# Reading an antibody interface on a stress-response A/B barrel protein

The surface this antibody fragment covered ran from a helix bearing R7 and D13, through a loop around P16 and a short stretch of strand, to a second helical region spanning E46 to E56. It belonged to a stress-response A/B barrel domain-containing protein from Pseudohaliea rubra.

The target sequence: MALLLARVRALADEVPGVVSIKAGDNITDRAQGYSHGIIVTLADREALRTYLEHPEHVALGSLLRVHCDVLALDFVDAGS

The starting Fv: VH: EVQLVESGGGLVQPKGSLKLSCAASGFTFSDHSMNWVRQAPGKGLEWVARILIELLNYATYYADSVKDRFTISRDDSQSMLYLQMNNLKTEDTAMYYCVRLISKREIDSYGNFFLYWGQGTLVTVSA VL: DIQMTQSTSSLSASLGDRVTISCRASQDISNYLNWYQQKPDGTVKVLIYYASHLKSGVPSRFSGSGSGTDYSLTISNLEQEDIATYFCQQVKNLPPTFGGGTKLEIK

Every structure and binding change here came from computer prediction, with no laboratory measurement. Binder residues carry VH or VL and are numbered sequentially along each chain; residues without a prefix are the target's. Each candidate was built on and compared with the parent sequence, meaning the best design up to that point.

## 1. VL Y32→P

With VL Y32→P present, the binder's hold was predicted to tighten. The CDR-L1 tyrosine had rested against P16 and G17, whereas proline touched only P16. Elsewhere, VL N31 gained a hydrogen bond to D44 and VH K104 one to the V18 backbone, while VH S109 lost its backbone bond to G17. A compact, rigid residue may have let the surrounding loops settle better. This became the parent sequence.

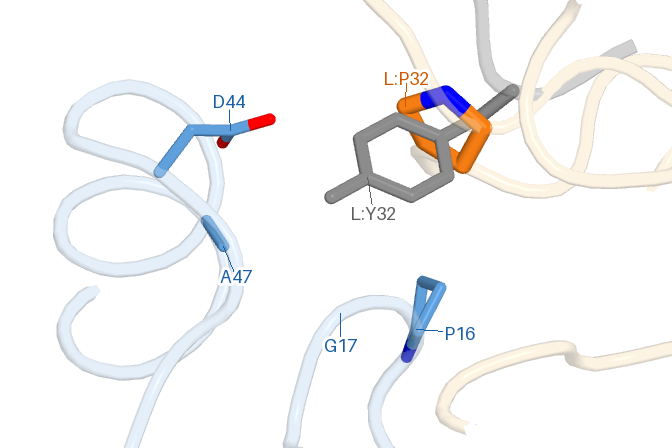
VL Y32→P near P16, G17, D44 and A47, with the old side chain gray, the new one orange and target residues blue. Each close-up shows one of several predicted models, with close polar atoms joined by dashes; only those that persist from model to model count as bonds in the text.

## 2. VH R50→G and VH L55→I

With VH R50→G and VH L55→I together, modelled binding suffered. In CDR-H2, glycine gave up the arginine's marginal contact with E14. Isoleucine kept the leucine's packing on A6 and R7 and reached L3, but lost the backbone hydrogen bond to R7. Either replacement could have been responsible, and both were dropped.

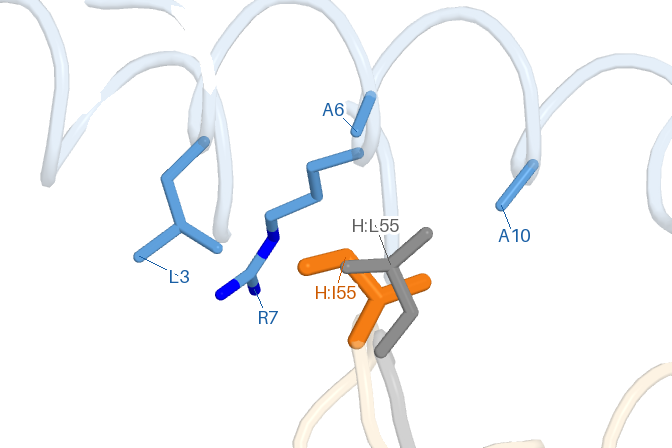
VH L55→I beside L3, A6, R7 and A10.

## 3. VL K92→R

For VL K92→R, predicted affinity improved over the parent sequence. The CDR-L3 lysine had hydrogen-bonded to T50. Arginine kept that bond, packed against T50 and formed a salt bridge with E53. Its broad guanidinium group could serve both partners, which apparently outweighed the nearby positive charge of R49. The replacement was carried forward.

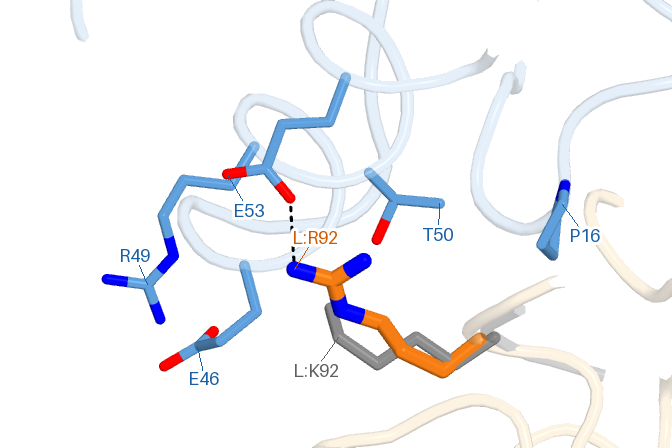
VL K92→R with P16, E46, R49, T50 and E53.

## 4. VH A59→S

The computed outlook for VH A59→S was neutral. Alanine in CDR-H2 had only grazed E56, and serine hydrogen-bonded to it. An exposed hydrogen bond often gains little over the water it displaces, which may have applied here. The parent sequence stayed unchanged.

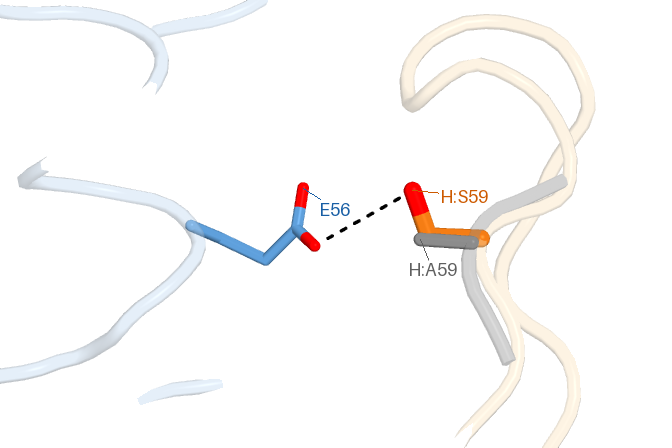
VH A59→S next to E56.

## 5. VH I53→S

Once VH I53→S was present, the hold was expected to loosen. Isoleucine had just brushed A10, and serine made no lasting contact. Neighbouring VH L56 lost its packing on R7, though other contacts appeared. The direct change explained little; perhaps isoleucine supported the shape of CDR-H2. It was retained.

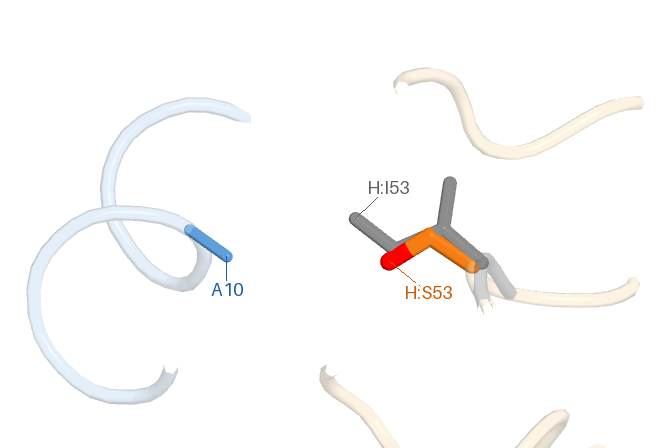
VH I53→S near A10.

## 6. VL V91→F

As for VL V91→F, predicted binding suffered. Both side chains packed on P16 from CDR-L3, so the larger ring found no new partner. Meanwhile VH L56 and VH N112 lost contacts with E14, and VH K104 lost its packing on V18. Despite gains elsewhere, the extra bulk may have unsettled the heavy-chain loops. Valine stayed.

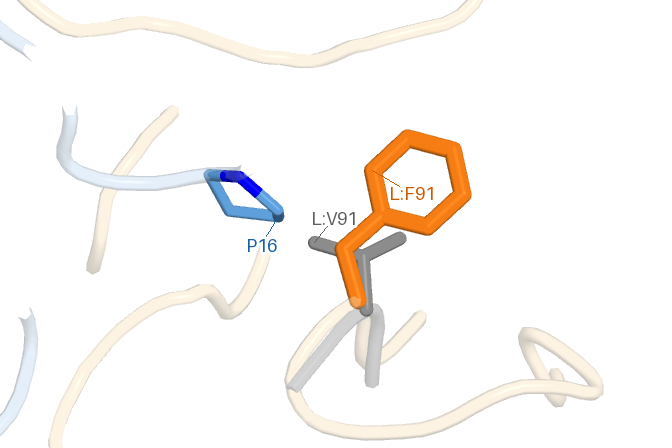
VL V91→F beside P16.

## 7. VH N112→Y

VH N112→Y left modelled affinity below that of the parent sequence. The CDR-H3 asparagine had bonded to the E14 backbone and packed on P16. Tyrosine exchanged that bond for one to D44 and added packing on G17 and A43. However, VH Y110 lost its backbone hydrogen bond to G17 and its packing on G17 and V19. The new ring seemed to gain contacts at its neighbour's expense, and it was not kept.

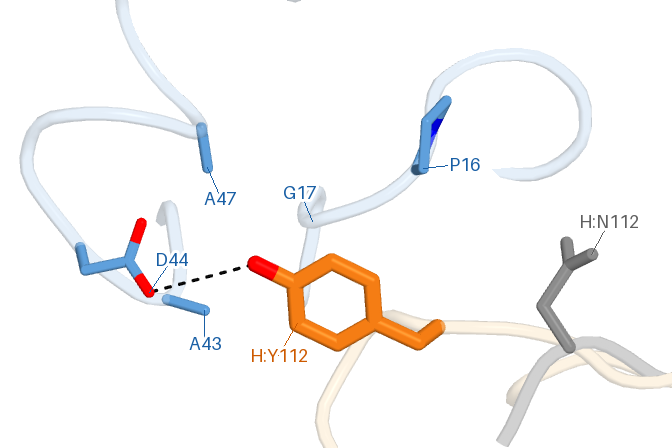
VH N112→Y with P16, G17, A43, D44 and A47, the old binder laid onto the new pose.

## 8. VH S103→R and VL L94→F

For VH S103→R with VL L94→F, the predicted outlook was negative. In CDR-H3, serine's hydrogen bond to D13 gave way to arginine bonds with the backbone of A12 and V18. In CDR-L3, phenylalanine lost the leucine's faint contact with H54 and P55. The binder shifted on the target, and VH K104 lost its contacts with A12, D13 and V18. Neither replacement could be blamed alone, and the pair was set aside.

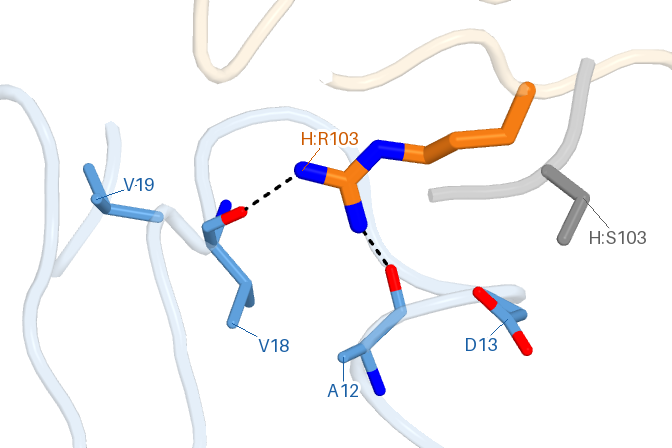
VH S103→R among A12, D13, V18 and V19.

## 9. VH L55→Y

With VH L55→Y in place, the modelled hold loosened. Leucine had packed on A6 and R7 and made a backbone hydrogen bond to R7. Tyrosine lay against L3 and A6, losing both R7 contacts. The ring probably fitted this helix face less well, and leucine remained.

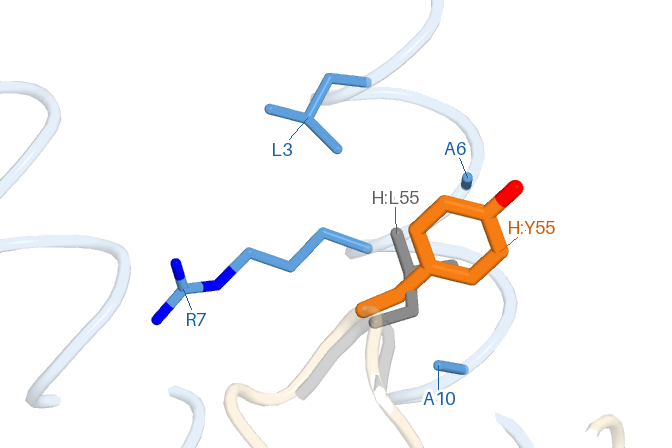
VH L55→Y beside L3, A6, R7 and A10.

## 10. VH I53→F and VH L55→I

In the case of VH I53→F with VH L55→I, computed binding suffered. Phenylalanine turned a marginal contact with A10 into real packing, and the new isoleucine preserved the leucine's contacts, including the R7 backbone bond. These contacts did not explain the decline. Neither replacement was adopted.

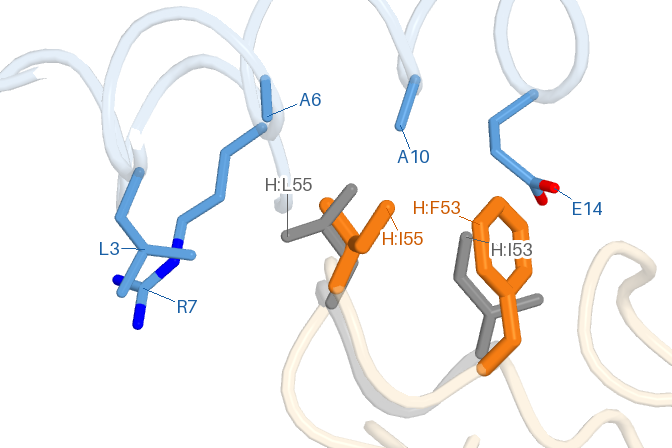
VH I53→F and VH L55→I with L3, A6, R7, A10 and E14.

## 11. VH A59→L and VH Y110→L

With VH A59→L and VH Y110→L, predicted affinity fell below the parent sequence's. VH L59, like alanine, scarcely reached E56. In CDR-H3, VH L110 still packed on V19 and A43 but lacked the tyrosine's packing and backbone bond at G17. VH L52, VH L56 and VH Y61 also lost packing. The cost could have arisen in either loop, and the parent sequence stood.

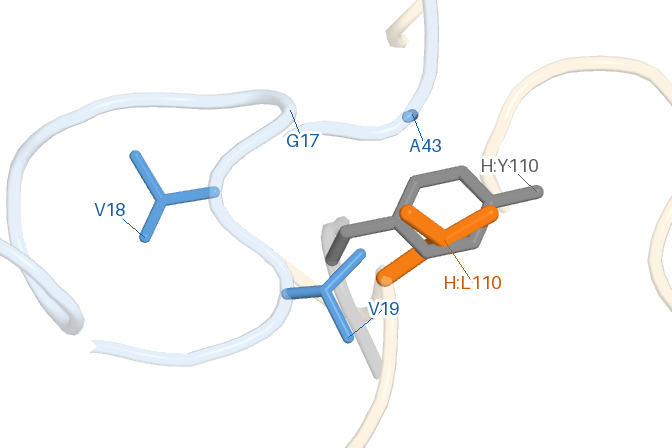
VH Y110→L near G17, V18, V19 and A43.

## 12. VH I102→V and VH S103→R

The modelled outlook for VH I102→V with VH S103→R was positive. Valine lightly touched D13, where isoleucine had made no steady contact. Arginine replaced serine's hydrogen bond to D13 with packing and a salt bridge, while VH K104 moved its packing from V18 to V19 and bonded to the V19 backbone. Charge pairing was a plausible contributor, but the same arginine had missed D13 in candidate 8, so its setting evidently mattered. The pair entered the parent sequence together.

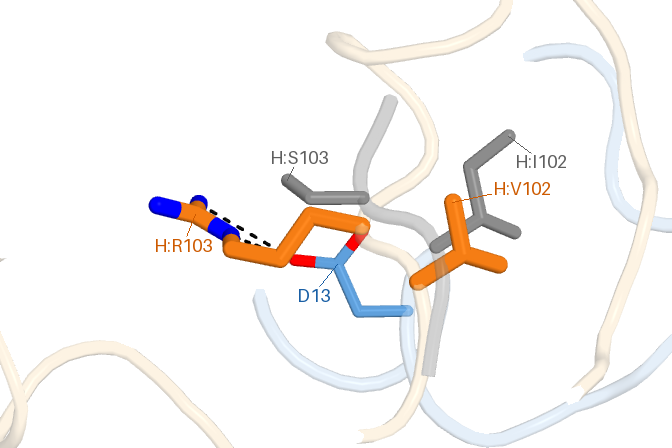
VH I102→V and VH S103→R beside D13.

## 13. VH E54→K

With VH E54→K present, the hold was predicted to stay about the same. Neither side chain made steady contact from this CDR-H2 position, which probably explained why reversing the charge mattered so little. Glutamate was kept.

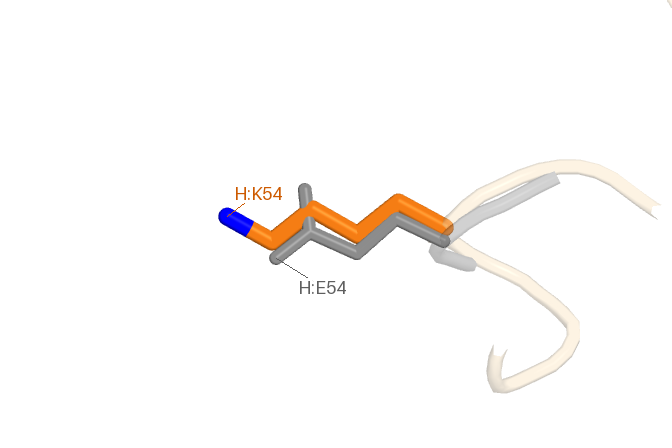
VH E54→K, with no target residue close enough to be drawn.

## 14. VL N31→F

As for VL N31→F, computed binding was essentially unaffected. The CDR-L1 asparagine had hydrogen-bonded to D44, and phenylalanine packed against it instead. One contact apparently compensated for the other. The parent sequence kept its asparagine.

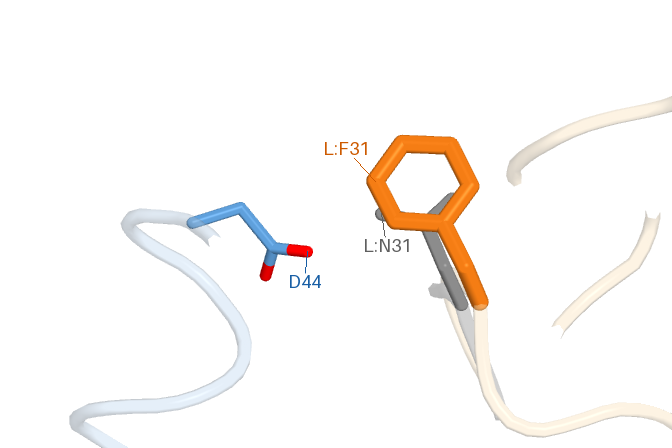
VL N31→F next to D44.

## 15. VH A59→S

VH A59→S, now tried on the updated parent sequence, roughly retained its predicted affinity. Serine again turned alanine's glancing contact with E56 into a hydrogen bond, again without clear benefit. It was not carried forward.

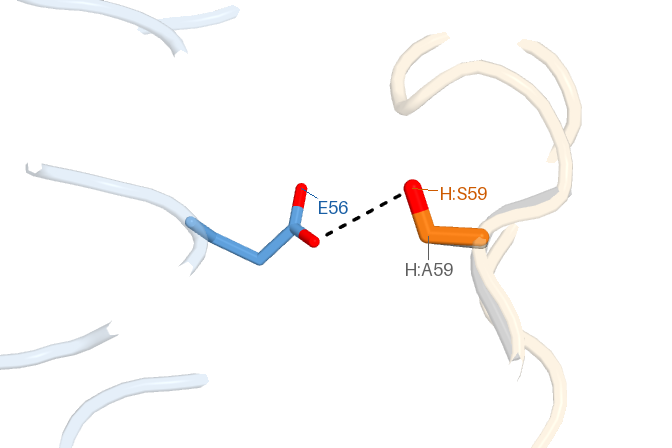
VH A59→S beside E56.

## What the target favored

Candidate 12 was the best design, carrying VL Y32→P, VL K92→R, VH I102→V and VH S103→R. Its predicted binding was far better than the starting design's, although the modelled interface was only moderately confident.

Its sequence: VH: EVQLVESGGGLVQPKGSLKLSCAASGFTFSDHSMNWVRQAPGKGLEWVARILIELLNYATYYADSVKDRFTISRDDSQSMLYLQMNNLKTEDTAMYYCVRLVRKREIDSYGNFFLYWGQGTLVTVSA VL: DIQMTQSTSSLSASLGDRVTISCRASQDISNPLNWYQQKPDGTVKVLIYYASHLKSGVPSRFSGSGSGTDYSLTISNLEQEDIATYFCQQVRNLPPTFGGGTKLEIK

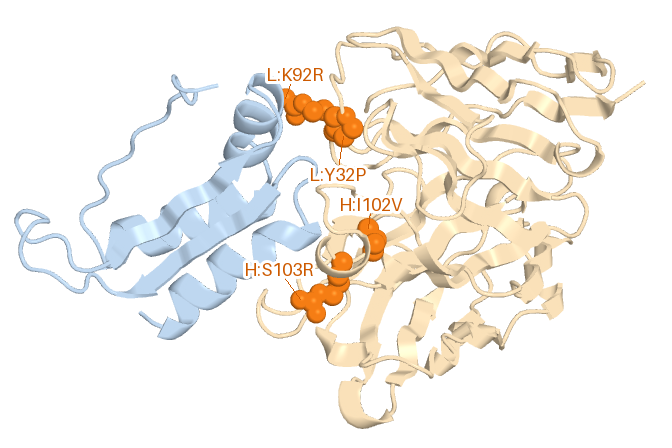
The final complex, with the target pale blue, the binder pale orange and side chains that differ from the start as orange spheres.

The predictions favored arginines that reached acidic partners: VL R92 at E53 and, in the company of VH V102, VH R103 at D13. Around P16 they favored compact residues, namely VL P32, VL V91 and VH N112. Beside these, VH Y110 and VH K104 combined packing with hydrogen bonds to the target backbone from D13 to V19. The first helix was best served by aliphatic CDR-H2 residues, with VH L55 on A6 and R7 and VH I53 perhaps supporting the loop. VH S33, VH Y61 and VL Y50 supplied hydrogen bonds to E14, E56 and D44, but were never varied.

The predictions argued against aromatic rings at VL 91, VH 112 and VH 55, and against serine at VH 53. They were largely indifferent to charge reversal at VH 54, an added hydrogen bond from VH 59, or a ring at VL 31. Overall, they favored well-placed positive charges and a close fit around the P16 loop over additional bulk.